A phenylalanine in a loop, flanked by arginines and lying between strands and helices, marks the site that a nanobody (VHH) is modelled to cover on a nuclear transport factor 2 family protein from Sandaracinus amylolyticus. Structures and binding effects here are all computed, and none has been measured.

Target sequence: MADSSNRWSAAGGISIGMHTNDPRRALVTEAFARAAEGDFERFFAMMSDDCRWTISGTSRFSRSFATKPVILEQLIAPLRSRIEGAMRIAASRVIADGELVVVEARGDNVTKKGARYDNQYCFVMRFEGERVAEITEYVDTALVDRVFG

Starting nanobody: QVQLVESGGGSVQAGGSLRLSCAASGQTSGINAFGWFRQAPGKEREGVAALLTFFGDTYYADSVKGRFTVSLDNAKNTVYLQMNSLKPEDTALYYCAADRTGTTEVLLPERYDYWGQGTQVTVSA

Structure prediction before any mutation:
């Protein structure tokens, strides 16, 4: 099927539009719809086994985790264990261009110690085929430091 | 490259306490885990305790749980092993190790790429 939804796409290869038929954009949009309700199973299912997740910046929390098992055990599970109830992250914008899907999102969370943790995220997800091979997370590291530092 | 230097070993009577230190230097910002390992004569090196640096989660071998505590001073890049209620079977050469690459097996020696030279702990009856 031809992708007629990109007719207003920006010059330079950046595609911005609501009518993109890119199946990776659809996968990410559905995954974040579920994550907003506390269900990250589709998000994790998109990750390749050798996925790399980088938290950008120079904070003590900024680093890289490689592979999917390490990400799940050393980033995700420890974070989830500190959140009251199910962890929730809702996307406000999903942009696809080539192999990249960029997500702007906001958390809606309280820690088990009672602090609000409503971070603001930009996830740059690089696909290889239908799987995410890299995730670069841009986040308010000052909030991370205040809540978890 | 990461360099690890252990200290604090020594001799103590059963029931006593010792605190081991491991000072890390070099490219320490990417370390995902620190581990303490030990090797008694005639035995294989075994995991004792580990600390994941992201949130400070700790893991312990069953044989030391409740007696040993691992901790990290981020400002000094120094990891500690507080050993209480020591037993003769805790006698071993204790090693500090660091991991930058990650694995799910935090108490397995093969996970760790950087190792100190070890410090001896001897617990007499």
């Amino acid at each position: 099927m031809a992708d007629s939804s990109n007719r207003w796409s920006a010059a330079g290869g950046i595609s911005i539009g609501m009518h993109t038929n890119d199946p990776r954009r659809a996968l990410v949009t559905e995954a974040f719809a579920r994550a907003a309700e506390g269900d990250f199973e589709r998000f994790f299912a998109m990750m390749s086994d050798d996925c790399r997740w980088t938290i950008s910046g120079t904070s003590r929390f900024s680093r890289s985790f490689a592979t999917k098992p390490v990400i799940l055990e050393q980033l995700i599970a420890p974070l989830r264990s500190r959140i009251e109830g199910a962890m929730r992250i809702a996307a406000s914008r999903v942009i696809a261009d080539g192999e990249l899907v960029v997500v702007e999102a906001r958390g809606d969370n309280v820690t088990k110690k009672g602090a609000r943790y409503d971070n603001q995220y930009c996830f740059v997800m690089r696909f290889e085929g239908e799987r995410v091979a890299e995730i670069t997370e841009y986040v308010d590291t000052a909030l991370v430091d205040r809540v978890f530092g | 490259q990461v360099q690890l230097v252990e200290s604090g070993g020594g001799s103590v009577q059963a029931g006593g306490s010792l605190r081991l230190s491991c000072a890390a230097s070099g490219q320490t910002s990417g370390i995902n885990a620190f581990g303490w390992f030990r090797q008694a004569p005639g035995k294989e090196r075994e995991g004792v305790a580990a600390l994941l640096t992201f949130f400070g989660d700790t893991y312990y071998a069953d044989s030391v749980k409740g007696r040993f505590t691992v901790s990290l001073d981020n400002a000094k890049n120094t990891v500690y092993l507080q050993m209480n209620s020591l037993k003769p079977e805790d006698t071993a050469l204790y090693y500090c190790a660091a991991d930058r690459t990650g694995t799910t097996e935090v108490l397995l020696p093969e996970r760790y790429d950087y190792w100190g030279q070890g410090t001896q702990v001897t617990v007499s009856a």

Residues are numbered sequentially along each chain, not by an antibody scheme. Mutations are always in the binder, and each variant is built on and compared with the incumbent, the best design so far.

Q: Binder F55 in CDR2 lies against target F61, P78, L79, R82 and F148, with a backbone hydrogen bond to R82. T101 in CDR3 only grazes target A66. What does F55L+T101E do?

A: Predicted affinity is higher, and this variant becomes the incumbent. L55 keeps the same partners, and E101 forms a salt bridge with target R52, although binder F54 loses contact with target I55. The new charge pair may help while leucine still fills the hydrophobic patch, but neither mutation is tested alone.

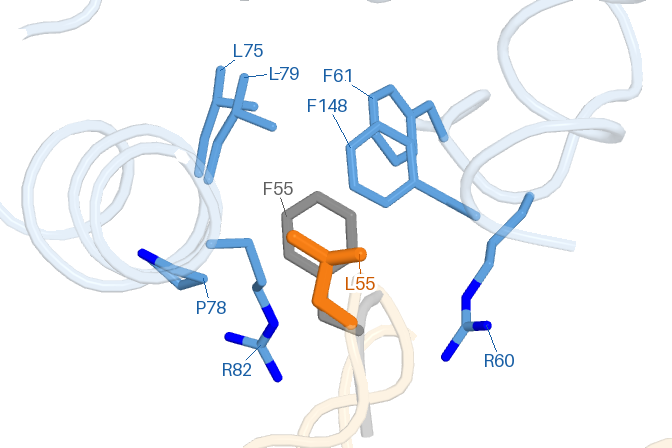
F55L with target F61, P78, L79, R82 and F148, showing the old side chain in gray, the new in orange and the target in blue. These views use one predicted model apiece and draw its polar contacts as dashes; the description keeps to bonds found in a majority of the models.

Q: In CDR2, F54 nestles among target F61, R63, F65 and L75, and its backbone hydrogen-bonds to R60. Binder E101 pairs with target R52. How does F54T+E101Y fare?

A: It is predicted to bind far more weakly, and the incumbent stays. No reliable pose emerges. Threonine probably cannot fill the space of the aromatic ring, though the acidic partner for R52 disappears at the same time.

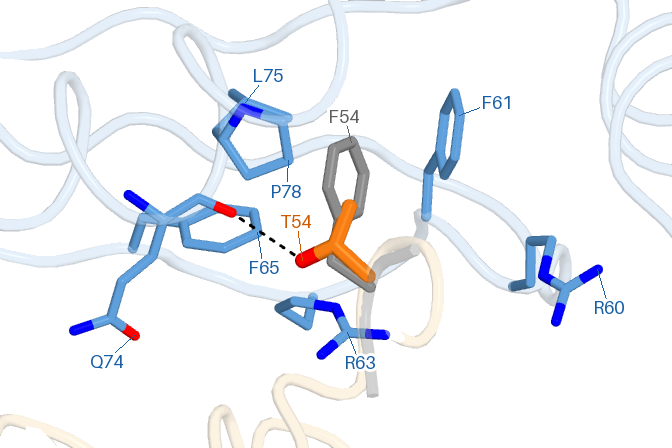
F54T with target R60, F61, R63, F65 and L75.

Q: Y59 in CDR2 has no lasting contact with the target. What follows from Y59F?

A: Predicted affinity is essentially unchanged, so Y59 is retained. F59 also stays clear of the target, suggesting that the hydroxyl contributes little.

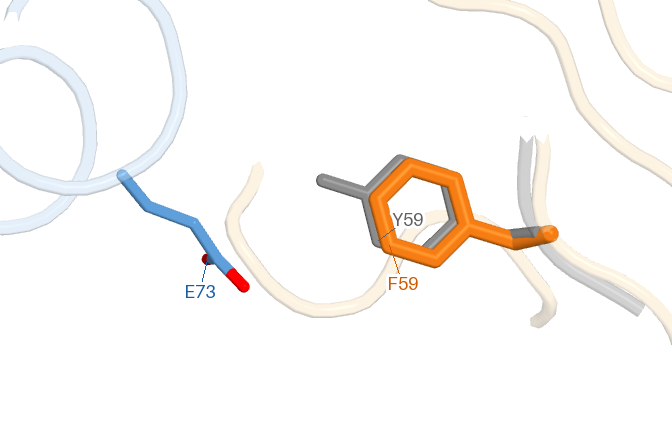
Y59F with target E73.

Q: Neither S29 in CDR1 nor Y59 touches the target consistently. What is the effect of S29R+Y59I?

A: The variant outperforms the incumbent in silico, and both mutations are carried forward. R29 rests on target T58, while I59 makes no steady contact. Arginine's longer reach may extend the interface to this loop, but its share cannot be separated from that of I59.

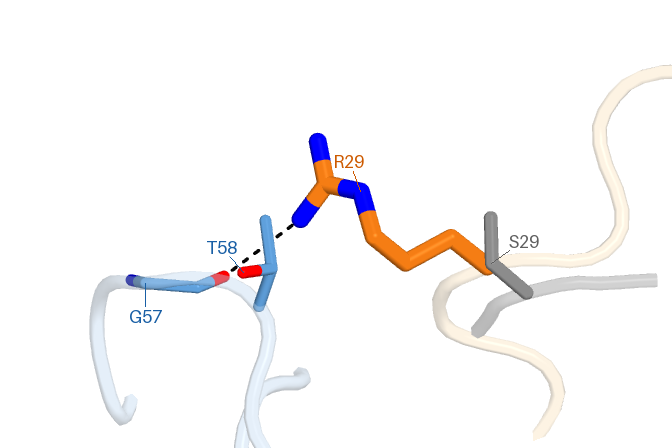
S29R with target G57 and T58.

Q: V106 in CDR3 just brushes target Q74. How does V106P compare?

A: The two are about level in silico, and V106 stays. Proline has no persistent target contact, and the valine's faint one seems to matter little.

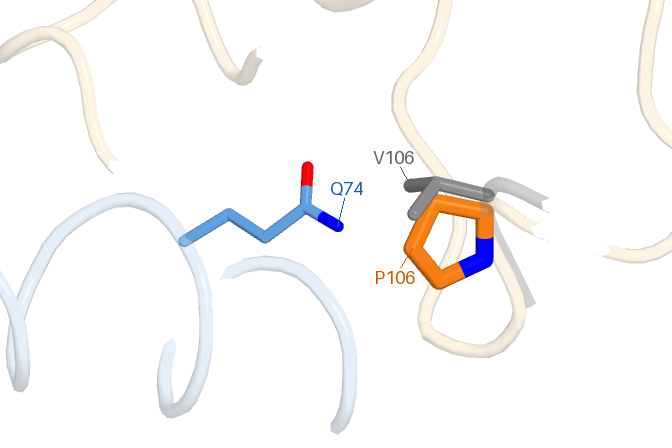
V106P with target Q74.

Q: D57 in CDR2 forms a salt bridge with target R82, while E105 in CDR3 has no regular target partner. What happens with D57N+E105K?

A: The pair is predicted to destabilize the complex and is dropped. N57 hydrogen-bonds to R82 and leans on target P78, and K105 finds no partner. Trading a charge pair for a neutral hydrogen bond is a plausible cost, though the charge reversal at 105 could also contribute.

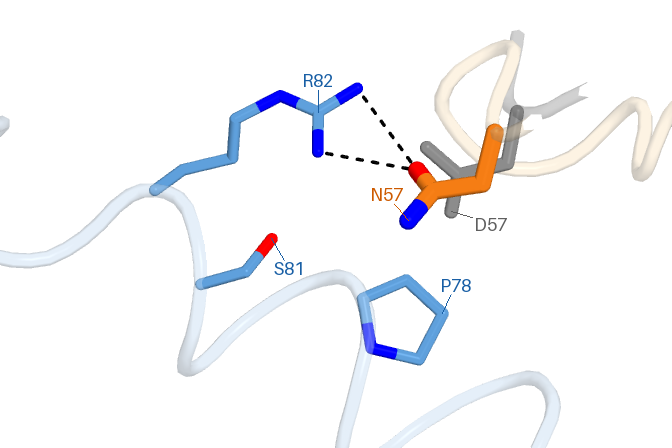
D57N with target P78, S81 and R82.

Q: T103 in CDR3 hydrogen-bonds to target Q74 through its backbone. What does T103S do?

A: Predicted binding is much the same, and the incumbent stands. Serine preserves the bond, as expected for an interaction that does not use the side chain.

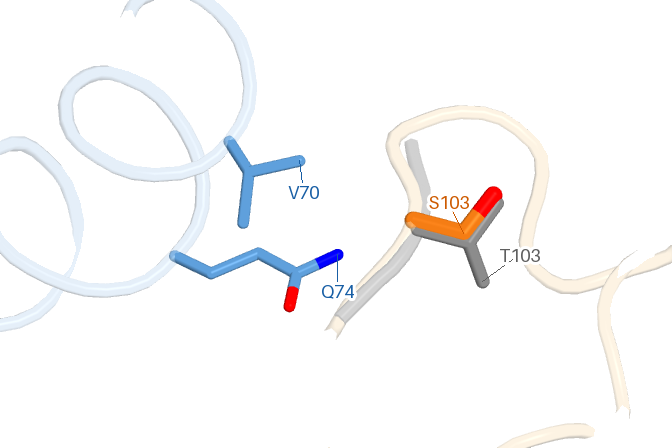
T103S with target V70 and Q74.

Q: Binder L55 sits against target F61, P78, L79, R82 and F148, with its backbone bonded to R82. How does L55I fare?

A: Predicted affinity is much lower, so leucine remains. Isoleucine keeps the backbone bond and its contacts with F61, L79 and R82, but loses P78 and F148. Binder T104 also comes away from target V70. Phenylalanine and leucine both branch farther from the backbone than isoleucine, so shape probably matters here as well as hydrophobicity.

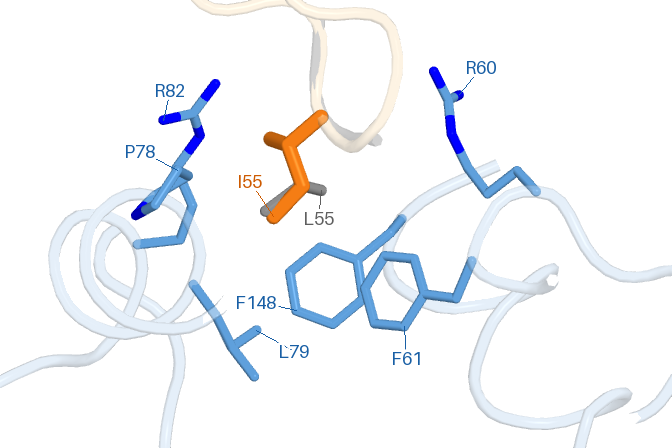
L55I with target F61, P78, L79, R82 and F148.

Q: Binder F54 contacts target F61, R63, F65, L75 and P78, and L55 covers the adjoining patch. Their backbones bond to target R60 and R82, respectively. What comes of F54H+L55G?

A: The variant underperforms badly in silico and is discarded. Its position on the target is too uncertain to assign contacts. Histidine is more polar and glycine has no side chain, so together they likely strip away much of the hydrophobic contact.

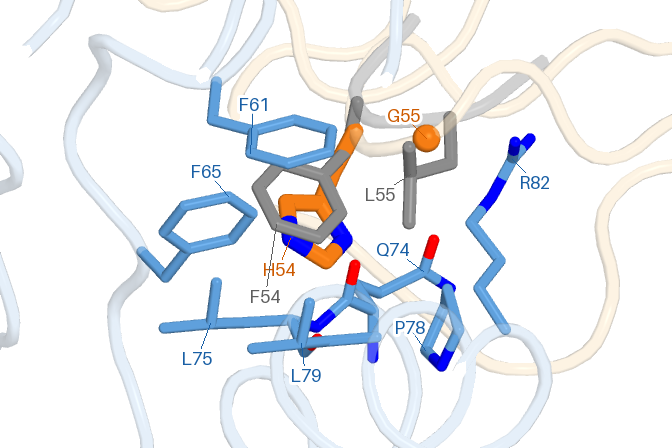
F54H+L55G with target F61, F65, L75, P78, L79 and R82.

Q: L52 in CDR2 rests against target Q74. What is the effect of L52N?

A: It is predicted to destabilize the complex greatly, and L52 is kept. Asparagine hardly reaches Q74. Leucine may supply a close nonpolar fit, or support the CDR2 loop, in a way the small amide cannot.

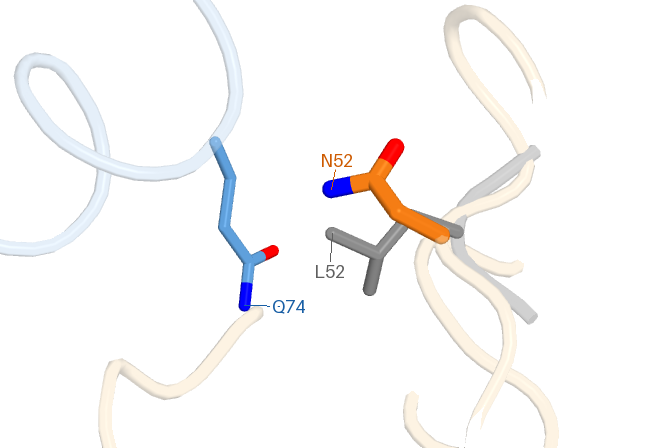
L52N with target Q74.

Q: T104 in CDR3 lies along target helix residues P69, V70 and E73. How does T104P compare?

A: Predicted affinity barely moves, and the incumbent is unchanged. Proline touches only P69, which suggests that the other contacts add little or that its rigidity offsets their loss.

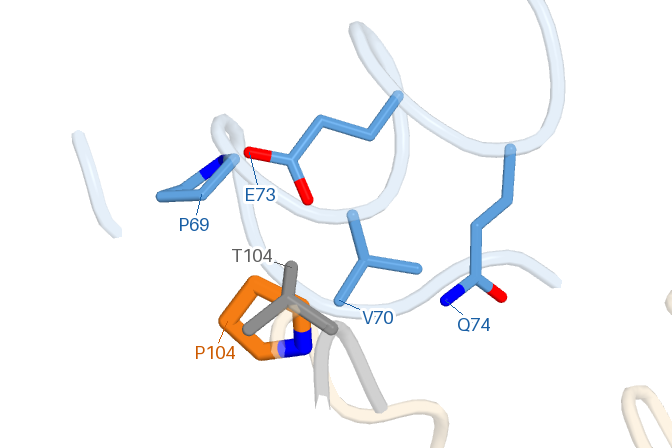
T104P with target P69, V70 and E73.

Q: D99 in CDR3 makes no sustained contact with the target. What follows from D99I?

A: This variant is predicted to bind more tightly and takes over as incumbent. I99 makes no such contact either, so the interface does not explain the gain. An effect on the conformation of CDR3 is one possibility.

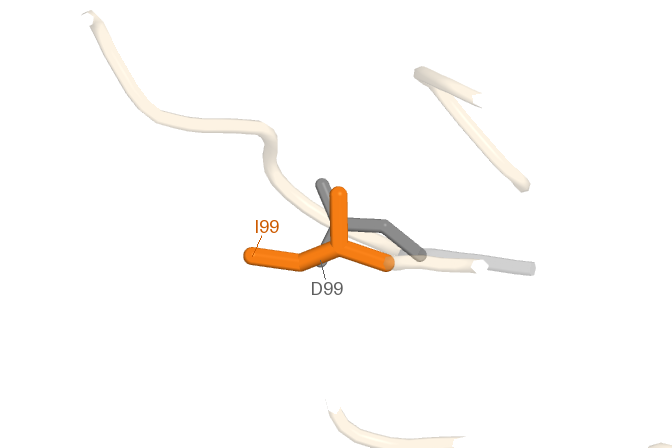
D99I, with no target residue near enough to draw.

Q: Binder E101 holds a salt bridge with target R52. What does E101F do?

A: It is predicted to stabilize the complex, and F101 joins the incumbent. The ring lies against target R52 and S64, and a backbone-to-backbone hydrogen bond forms with A66. Covering these strands appears to be worth more than an exposed charge pair. This also hints that F54T drove the loss in F54T+E101Y, although tyrosine is never tested alone.

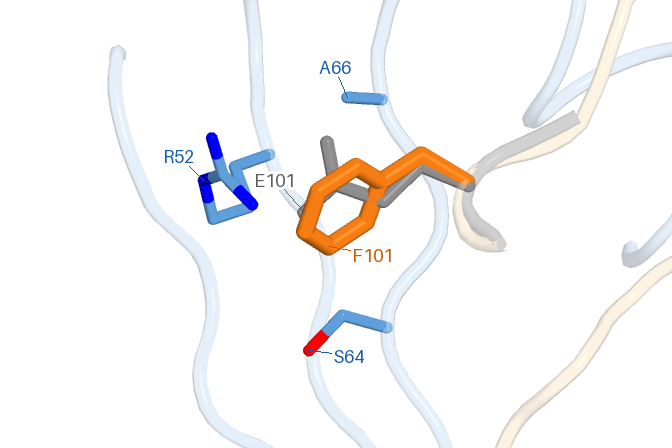
E101F with target R52, S64 and A66.

Q: In CDR1, R29 rests on target T58. Binder N32 hydrogen-bonds to target R63 and the backbone of S64, and touches F65. How does R29L+N32F fare?

A: Predicted affinity falls sharply, and both mutations are rejected. L29 only skims T58, and F32 contacts target F65 and Q74 without the hydrogen bonds. Binder F101 also loses its S64 contact and its bond to A66. A bulky ring at 32 may both remove polar anchoring and displace CDR3, though R29L could share the cost.

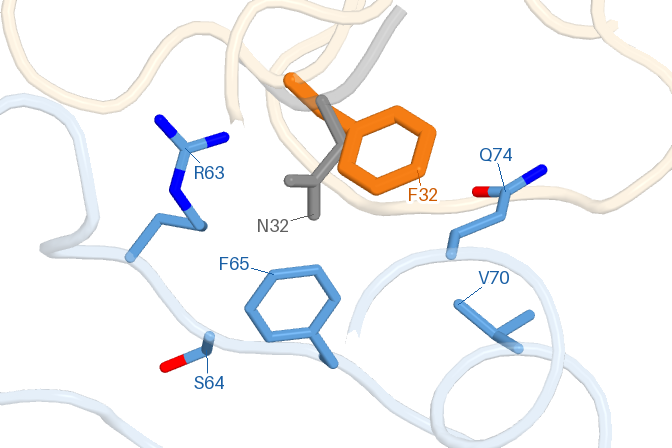
N32F with target R63, S64, F65 and Q74.

Q: Binder L55 contacts target F61, P78, R82 and F148, with a backbone bond to R82. G102 in CDR3 lightly touches target A66, V70 and Q74. What happens with L55N+G102R?

A: The variant is predicted to bind much more weakly and is not kept. It adopts no dependable pose. An amide probably suits the hydrophobic patch poorly, and arginine may not fit where glycine sits, so either could be responsible.

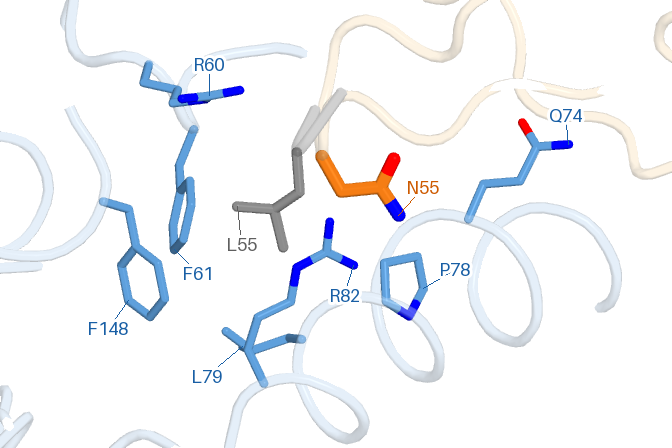
L55N, laid onto the earlier design's pose, with target F61, P78, R82 and F148.

Q: Binder L52 lies against target Q74. What is the effect of L52W?

A: It underperforms by a wide margin in silico, leaving the incumbent in place. Tryptophan both touches and hydrogen-bonds to Q74, so the contacts alone do not account for the loss. Since asparagine also fares poorly, the position seems to need a nonpolar side chain of about leucine's size.

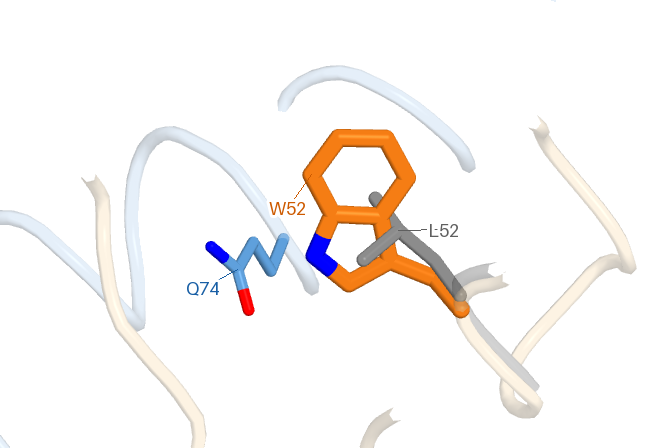
L52W with target Q74.

The best design overall is S29R+F55L+Y59I+D99I+T101F. It is predicted to bind far more tightly than the starting nanobody, with a confidently modelled interface.

Final nanobody: QVQLVESGGGSVQAGGSLRLSCAASGQTRGINAFGWFRQAPGKEREGVAALLTFLGDTIYADSVKGRFTVSLDNAKNTVYLQMNSLKPEDTALYYCAAIRFGTTEVLLPERYDYWGQGTQVTVSA

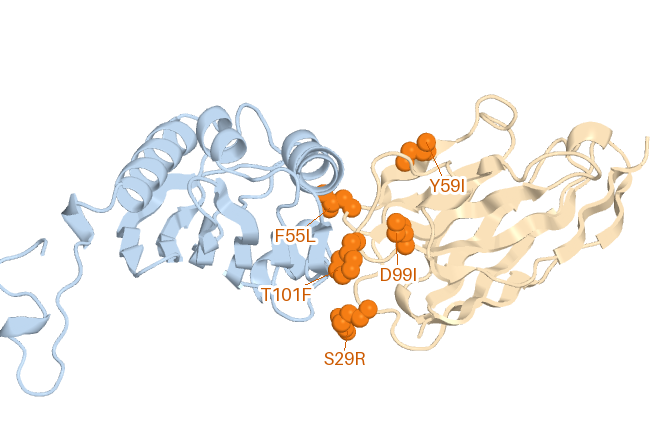
The final complex, with the target in pale blue, the binder in pale orange and the side chains that differ from the start as orange spheres.

The predictions favor a hydrophobic CDR2 with polar anchors around it. Binder F54 supplies a ring against target F61, R63, F65 and L75, while L55 fits against F61, P78, R82 and F148. Leucine is preferred at binder 52, beside target Q74, and phenylalanine at 101, over target R52 and S64. The polar anchors are binder D57, pairing with target R82, and N32 and T53, hydrogen-bonding to target R63.

Binder I99 is favored without steady target contact, and R29 and I59 are supported as a pair. Positions 103, 104 and 106 tolerate the substitutions tried. The predictions argue against isoleucine at 55 and against asparagine or tryptophan at 52. On the less certain evidence of paired mutations, they also disfavor small or polar residues at 54 and 55, loss of the charge at 57, and bulk at 32 or 102.